Sequence changes in a minibinder against a Bacteroidales beta-barrel fold lipoprotein

The surface covered by the binder was a stretch of beta strands and adjoining loops on a beta-barrel fold lipoprotein from Bacteroidales. It mixed exposed hydrophobic side chains, especially isoleucines, with polar serines, threonines and glutamines and a few acidic residues. The binder was a 63-residue protein with two helices. The structures, and the effect of every change, were inferred by computation and were not measured.

Target sequence: MKKIKLHLFALCATLVLVSCGGSNDDPVFNNTSAVYKVVLEASGDDYTAEAIIINPDNVSIIDETSNTDLKQSSVTEYFSGRKVYITSKEVKVISAQGIILSKSKSGAILKMTVYQDGKEVYQNTVSVPDSENNTKSIQYTNIKN

Starting binder sequence: MRSLFDFLEIRRDNLKKRLRLFFLTFNGGGATDRTKSKFRALFKKLKDLSPQLLKARSDDKDD

The two are predicted to dock like this:
Amino acid sequence: MKKIKLHLFALCATLVLVSCGGSNDDPVFNNTSAVYKVVLEASGDDYTAEAIIINPDNVSIIDETSNTDLKQSSVTEYFSGRKVYITSKEVKVISAQGIILSKSKSGAILKMTVYQDGKEVYQNTVSVPDSENNTKSIQYTNIKN
Amino acid sequence: MRSLFDFLEIRRDNLKKRLRLFFLTFNGGGATDRTKSKFRALFKKLKDLSPQLLKARSDDKDD
């Protein structure tokens, strides 16, 4: 076991966290497991929109809009209008991206809303201006640094 | 050589796979600030690649 020497003596692995009230940069990641819902809403006269949902926990994603279990933990789909994705179980990590490209001079709008166990934790809206083939994207992840 | 769209699609799929490989690290609760930063950097690469994919898909659709 070569890694034991490296504990660097555990500068690293050692649990600083024991000193409660340690608000220094806590080195240990510990997300709460939760069911996540991602709502994407696209609008415009002529656009292409894409949703990407990834959870490293290997938990399948349900398309709640059609009530369909996609049987994948990593989803890439083109869509129009409103799409709702929800994790089939609690996950520790979720990453979501929406992207929209306008083919119309009137532009397009994309909105993303994320819920954690039914509570809104993120919302953002982007607007693609009046120029063809222009794109905007929104990303959300519960991995905070 | 295949179309630009096919090439970019392979790159996107590889990024998605790399993002999923963080499963054990995060699920185990031992991720460091460095590990979280690496994940976010990969996710940003996916953000930067996706517009190119949409544009390439649009260009690759011939009549």

On the binder's first helix, Arg12 formed a salt bridge with target Glu50, Lys16 hydrogen-bonded to target Ser74 and Thr76, and Phe23 and Phe26 lay against target loops. On the second, Phe43, Leu46 and Leu54 rested on the strands. This design was the first baseline, meaning the best design so far, from which each variant was made and against which it was ranked. All changes were in the binder.

Round 1 put methionine in place of Phe43 and tyrosine in place of Lys55, and the variant ranked far lower. Phe43 had covered target Ser95, Ala96, Gln139 and Thr141, while Lys55 had touched target Leu101 and Thr135. A flexible methionine may cover strands less well than a flat ring, but the variant could not be placed reliably, so its contacts were unknown.

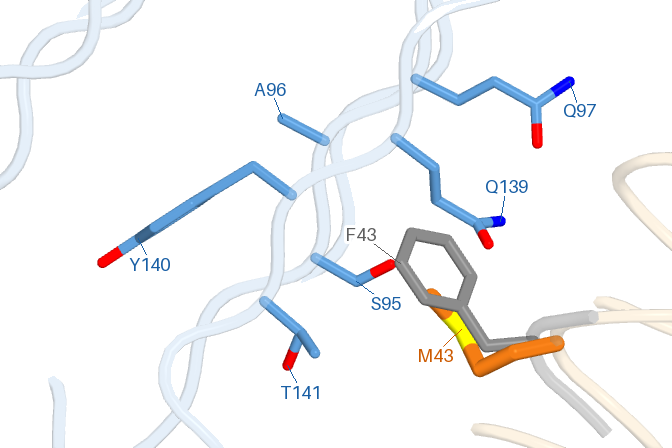
Methionine in place of Phe43 near target Ser95, Gln139 and Thr141, with the old side chain gray, the new one orange and target residues blue. In every panel, a dashed line is a polar contact in that particular model; the text goes by what most predictions agree on, which may be fewer bonds.

Round 2, with leucine in place of Phe5 and methionine in place of Ser37, also ranked far lower. Phe5 had only grazed target Tyr78, and Ser37 had no lasting contact. No dependable pose emerged, and the old contacts did not explain why.

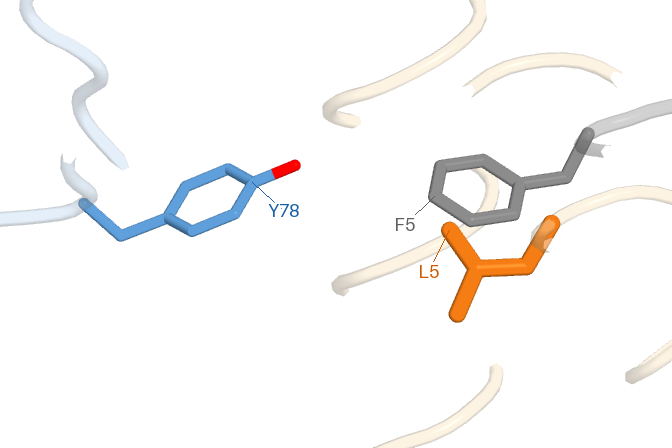
Leucine in place of Phe5, beside target Tyr78.

In round 3, glutamine in place of Lys36, tyrosine in place of Lys47 and leucine in place of Arg57 ranked far below the baseline. The original residues had met target Phe29 and Ile143, Gln97 and Gln139, and Tyr78, respectively. Three positive charges went at once and the pose became uncertain, so no single change could be blamed.

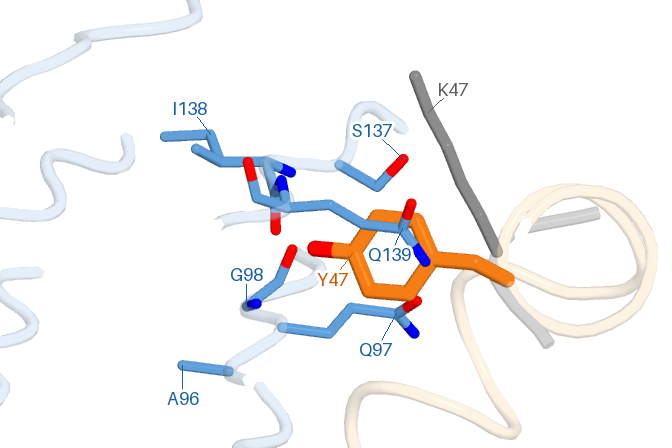
Tyrosine in place of Lys47, laid onto the earlier pose near target Gln97, Ser137 and Gln139.

Round 4 combined leucine in place of Phe5, glutamine in place of Leu46 and glutamate in place of Lys47, and ranked much lower. Leu46 had packed against target Ile52, a hydrophobic partner probably less suited to glutamine, and position 47 reversed its charge. The variant's placement was too doubtful to check either effect.

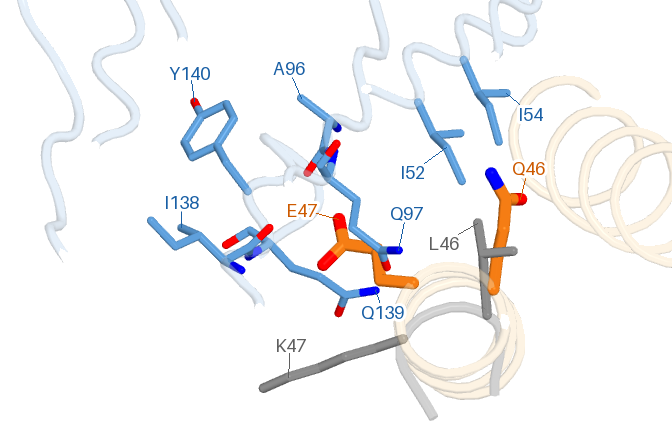
Glutamine in place of Leu46 and glutamate in place of Lys47, laid onto the earlier pose near target Ile52, Gln97 and Gln139.

Valine in place of Phe23, asparagine in place of Phe26 and glutamine in place of Arg57 ranked far lower in round 5. Phe23 had lain on target Pro56 and Asp57, and Phe26 on target Phe29, Val93 and Ile143. Losing both rings plausibly removed much of the nonpolar cover for these loops, and no convincing pose was found.

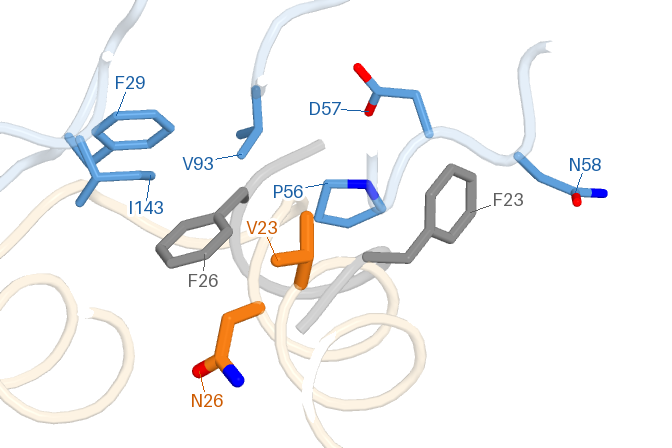
Valine in place of Phe23 and asparagine in place of Phe26, laid onto the earlier pose near target Phe29, Pro56 and Val93.

Round 6 introduced tyrosine in place of Phe43, glutamine in place of Lys47 and phenylalanine in place of Lys55, and ranked far lower. An added hydroxyl can be costly on a buried ring if it finds no partner. With two lysines also gone and the pose unresolved, that explanation remained tentative.

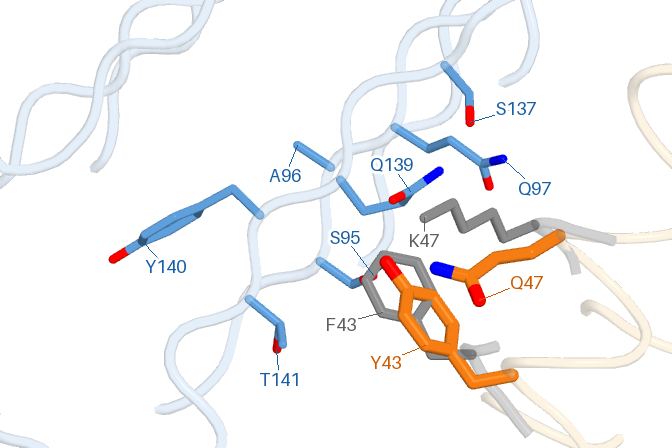
Tyrosine in place of Phe43 and glutamine in place of Lys47, near target Ser95, Gln97 and Gln139.

The round 7 variant carried alanine in place of Lys36, tyrosine in place of Arg40 and glutamate in place of Lys47, and ranked much lower. Alanine was probably too short to reach target Phe29 and Ile143 as Lys36 had, whereas Arg40 had only brushed the target. Again the binder had no reliable position.

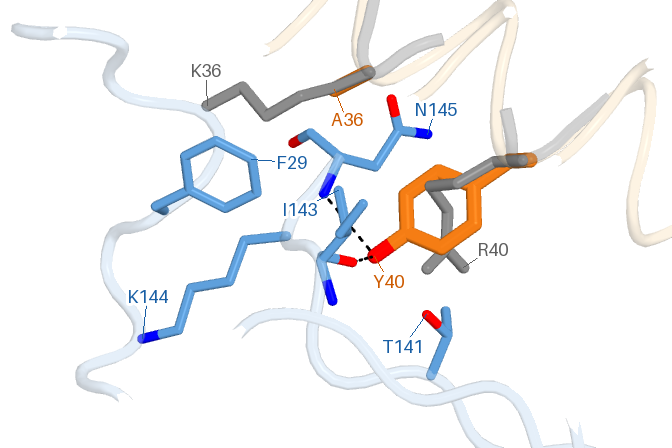
Tyrosine in place of Arg40 and alanine in place of Lys36, near target Phe29, Ile143 and Asn145.

Round 8 tested glutamate in place of Leu46 and methionine in place of Arg57, which together ranked far lower. A charge beside target Ile52 may have been unfavorable, as may the loss of arginine against target Tyr78. The pose was too uncertain to tell, and the starting design remained the baseline.

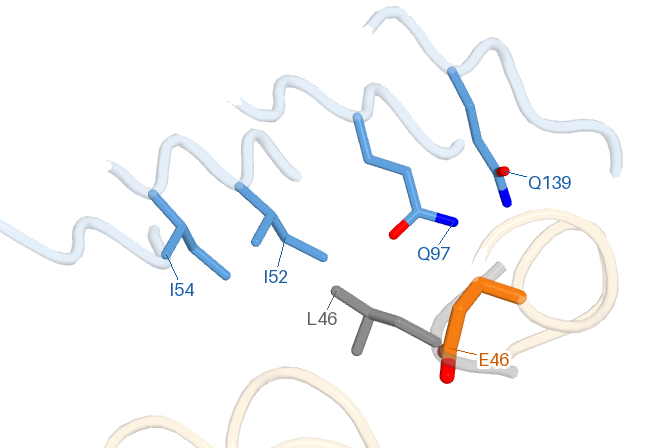
Glutamate in place of Leu46, near target Ile52, Ile54 and Gln97.

Round 9 put tyrosine in place of Phe23 and glutamate in place of Pro51, and the variant ranked far higher. Where Phe23 had touched only target Pro56 and Asp57, Tyr23 packed among target Ile54, Asn55, Pro56, Val93 and Ile143. It also hydrogen-bonded to the backbone of target Ile54 and Ser95 and to the Ser95 side chain, suggesting a site suited to a ring with a polar tip. Glu51 gave up proline's contact with target Ile99 but hydrogen-bonded to target Ser137, and removing a proline may have steadied the helix. Elsewhere, binder Arg20 gained a salt bridge with target Asp57, while binder Leu19 and Leu46 lost their isoleucine contacts. Both changes entered the baseline, their separate shares unknown.

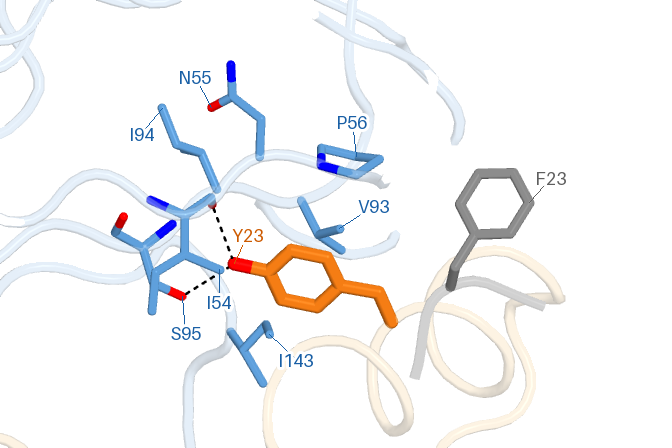
Tyrosine in place of Phe23, among target Ile54, Pro56, Val93 and Ser95.

In round 10, glutamate in place of both Lys36 and Arg40, with tyrosine in place of Lys47, ranked far below the new baseline. Lys36 had by then formed a salt bridge with target Asp26, and Arg40 hydrogen bonds to target Ile143 and Asn145. These gave way to a bridge from Glu40 to target Lys144, while Tyr47 bonded to target Ser95. The binder shifted and its Arg20 lost the bridge to target Asp57, so the new contacts apparently did not repay the losses.

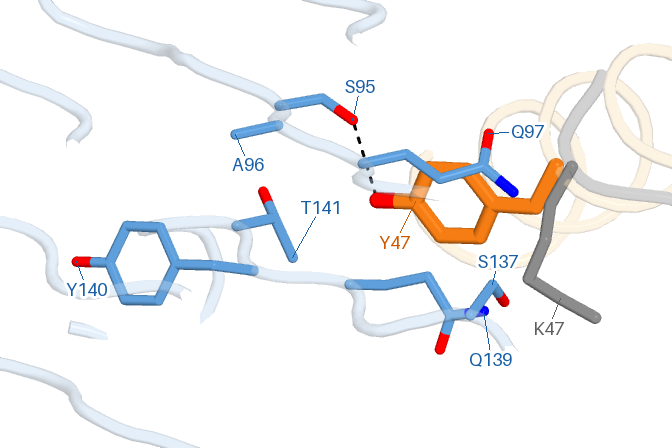
Tyrosine in place of Lys47, near target Ser95, Gln97 and Gln139.

Round 11 used glutamine in place of Tyr23, arginine in place of Phe26 and methionine in place of Arg57, and ranked much lower. Neither Gln23 nor Arg26 kept a lasting contact, and the binder moved, although Met57 touched target Thr48 and Tyr78. Flexible polar side chains seemed poor substitutes for rings on the patch around target Phe29, Val93 and Ile143.

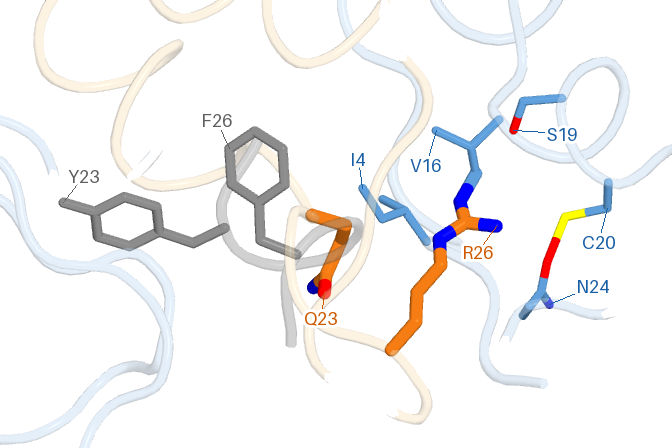
Glutamine in place of Tyr23 and arginine in place of Phe26, with the old binder laid onto the new pose and target Ile4, Val16, Ser19, Cys20 and Asn24 drawn.

With valine in place of Asn27, aspartate in place of Lys44 and arginine in place of Lys55, round 12 ranked higher. Two marginal contacts became steady: Val27 packed against target Val93, a hydrophobic match, and Asp44 hydrogen-bonded to target Gln139. Arg55 lay on target Leu101 as lysine had, and binder Tyr23 additionally reached target Ile94. All three changes were carried forward.

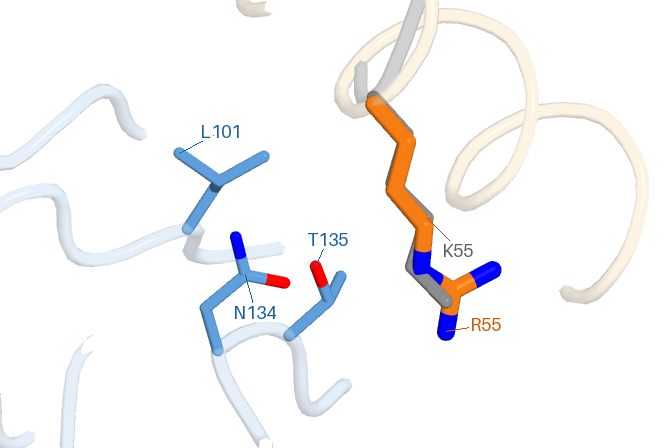
Arginine in place of Lys55, near target Leu101, Asn134 and Thr135.

Round 13 brought arginine in place of Leu24, leucine in place of Asp33 and tyrosine in place of Lys36, and ranked higher again. Positions 33 and 36 had only skimmed the target in the baseline. Now Leu33 and Tyr36 both rested on target Pro27, and Tyr36 also covered target Ile143, Lys144 and Asn145. Position 24 had no steady contact before or after, so added loop packing was the likelier cause, though it was not isolated. This variant became the baseline.

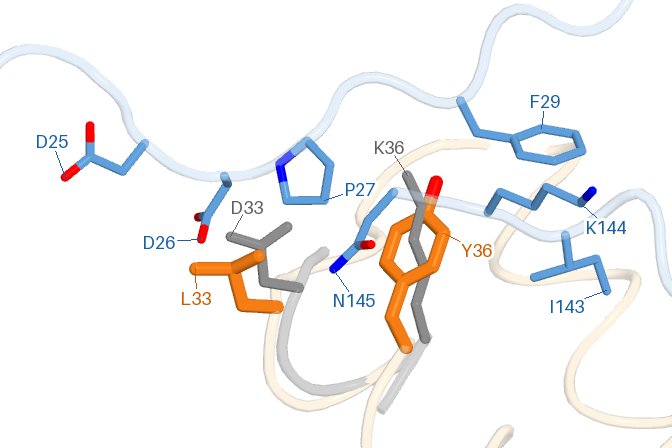
Tyrosine in place of Lys36 and leucine in place of Asp33, near target Pro27, Ile143, Lys144 and Asn145.

Isoleucine in place of Arg20 and methionine in place of Phe43 ranked far lower in round 14. Arg20 had bridged to target Asp57 and hydrogen-bonded to target Asn55, Ser73 and Ser74. Isoleucine, whose side chain can do neither, kept only the packing on target Ile54. Met43 lost the ring's packing on target Ser95, Gln97 and Tyr140, so either change could have contributed.

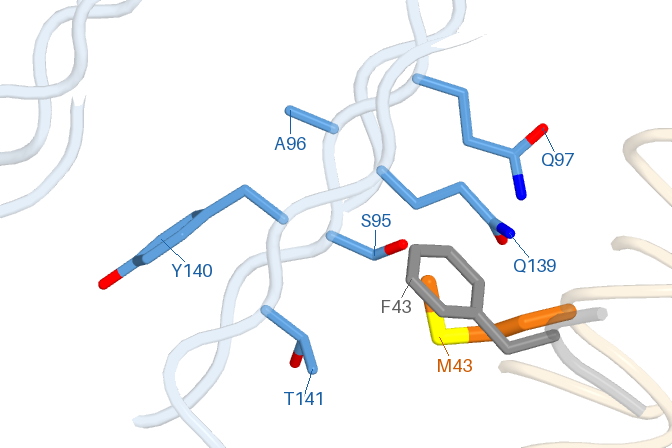
Methionine in place of Phe43, near target Ser95, Gln97 and Tyr140.

Round 15 paired methionine in place of Phe43 with glutamine in place of Arg55, and ranked much lower. The changes removed the ring from the strands and the arginine from target Leu101. No trustworthy pose remained to show which mattered more.

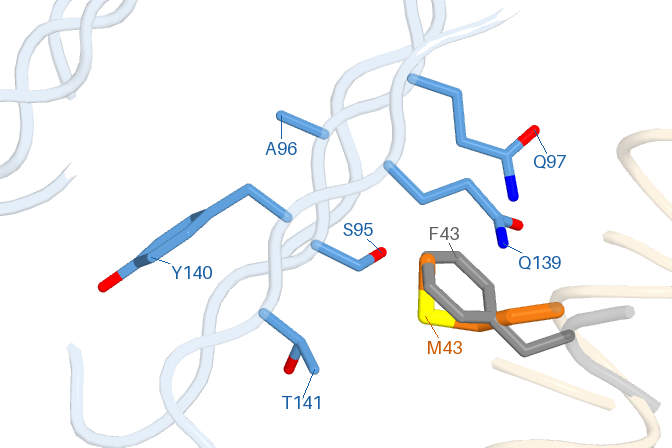
Methionine in place of Phe43, beside target Gln139, Tyr140 and Thr141.

In round 16, glutamate in place of Asn14 and glutamine in place of Phe39 ranked far lower. Position 14 made no steady contact in either form. Phe39 had covered target Thr141 and Ile143, but Gln39 reached only the latter, and binder Arg20 lost its salt bridge. The ring may have helped to seat the binder as a whole.

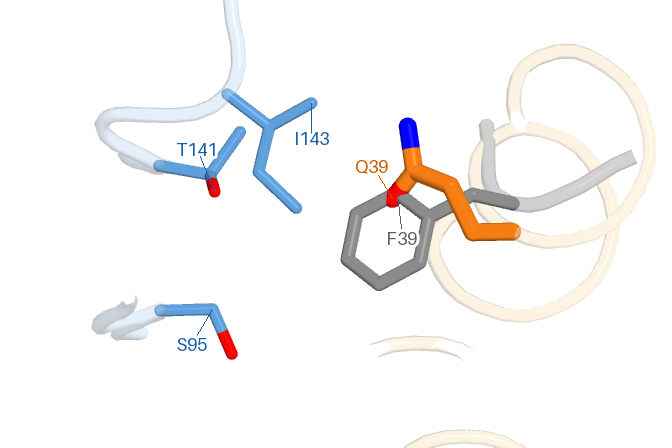
Glutamine in place of Phe39, near target Ser95, Thr141 and Ile143.

Round 17 combined leucine in place of Tyr23, methionine in place of Phe43 and glutamine in place of Arg55, and ranked far below the baseline. Leu23 still touched target Ile54, Pro56 and Val93 but made none of tyrosine's hydrogen bonds. Met43 covered less of the strands, and binder Arg20 again lost its bridge. A new hydrogen bond from Gln55 to target Asn134 evidently did not compensate.

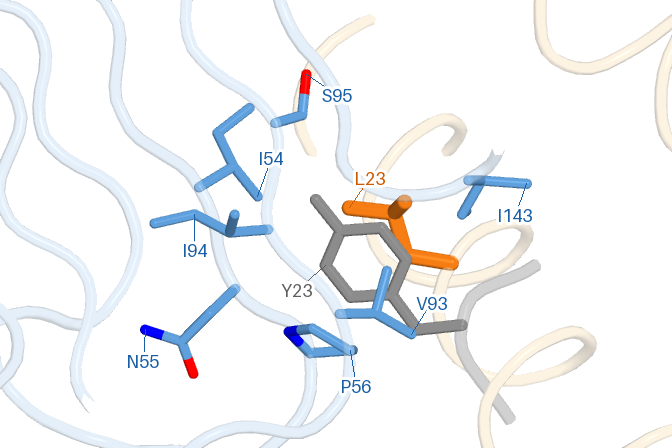
Leucine in place of Tyr23, among target Ile54, Pro56, Val93 and Ser95.

The round 18 variant, with methionine in place of Phe43 and isoleucine in place of Lys47, ranked far lower. Ile47 added packing on target Gln97 and Ile99, but Met43 no longer packed on target Gln97 or Tyr140, and binder Lys16 and Arg20 each lost a hydrogen bond. Every variant containing Met43 had ranked far lower, which implicated the loss of the ring, although that change was never made alone.

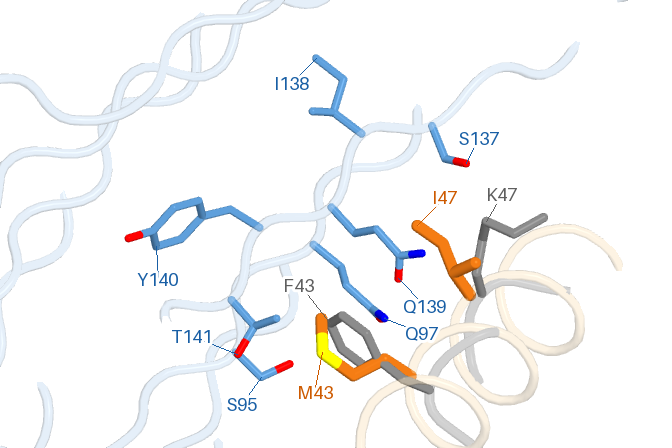
Methionine in place of Phe43 and isoleucine in place of Lys47, near target Gln97, Ser137, Gln139 and Tyr140.

Round 19 put leucine in place of Tyr23, alanine in place of Lys47 and isoleucine in place of Leu54, and ranked lower. Leu23 again lacked the hydrogen bonds, Ala47 no longer reached target Ser137, and Ile54 exchanged target Tyr78 for target Ala49. Binder Arg20 also lost its salt bridge. The drop was smaller than in round 17, possibly because Phe43 was retained.

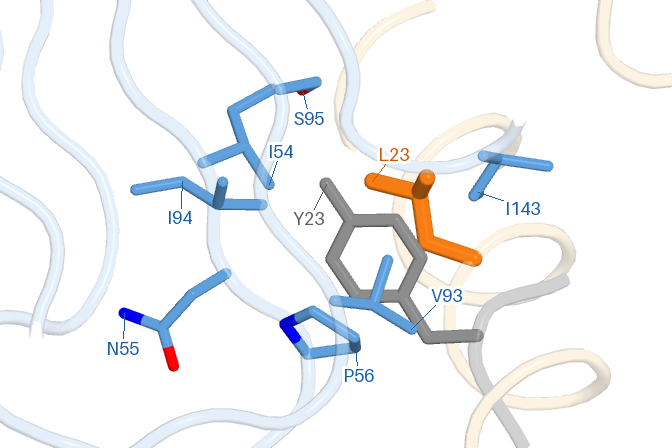
Leucine in place of Tyr23, near target Ile54, Asn55, Ser95 and Ile143.

The best design was that of round 13, which ranked far higher than the start and had a confidently predicted interface. It carried Tyr23 and Glu51 from round 9, Val27, Asp44 and Arg55 from round 12, and Arg24, Leu33 and Tyr36 from round 13.

Final binder sequence: MRSLFDFLEIRRDNLKKRLRLFYRTFVGGGATLRTYSKFRALFDKLKDLSEQLLRARSDDKDD

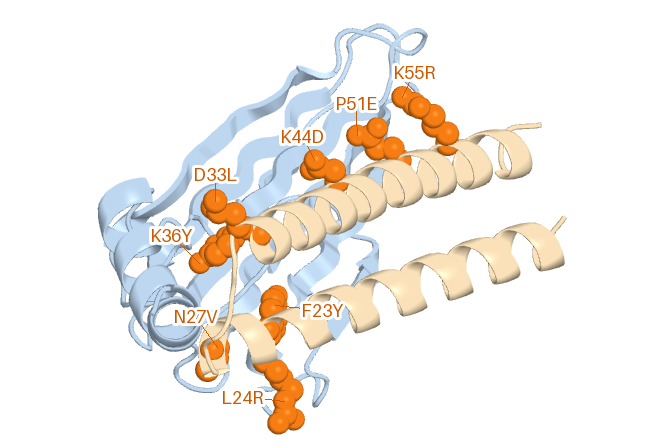
The final complex, with the target pale blue, the binder pale orange and side chains that differ from the start shown as orange spheres.

Overall, the predictions favored aromatic side chains at the center of the interface and polar contacts around them, though each preference was inferred from changes made in groups. On the binder's first helix, they favored tyrosine at 23, which both packed and hydrogen-bonded between target Ile54 and Ser95, and arginine at 20 facing target Asp57. Binder Phe26 and Val27 covered the neighboring hydrophobic patch, while binder Arg12 and Lys16 supplied a salt bridge and hydrogen bonds to the strands. On the second helix, they favored phenylalanine at 39 and 43 over the strands, leucine at 33 and tyrosine at 36 against target Pro27, and hydrogen-bond acceptors at 44 and 51, with binder Leu54 kept beside target Ile99 and Leu101. They disfavored trading the rings at 23, 26, 39 and 43 for aliphatic or flexible polar side chains, as well as variants that made position 46 polar or replaced Lys47 or Arg57. New local contacts were not favored when they came with the loss of the salt bridge between binder Arg20 and target Asp57.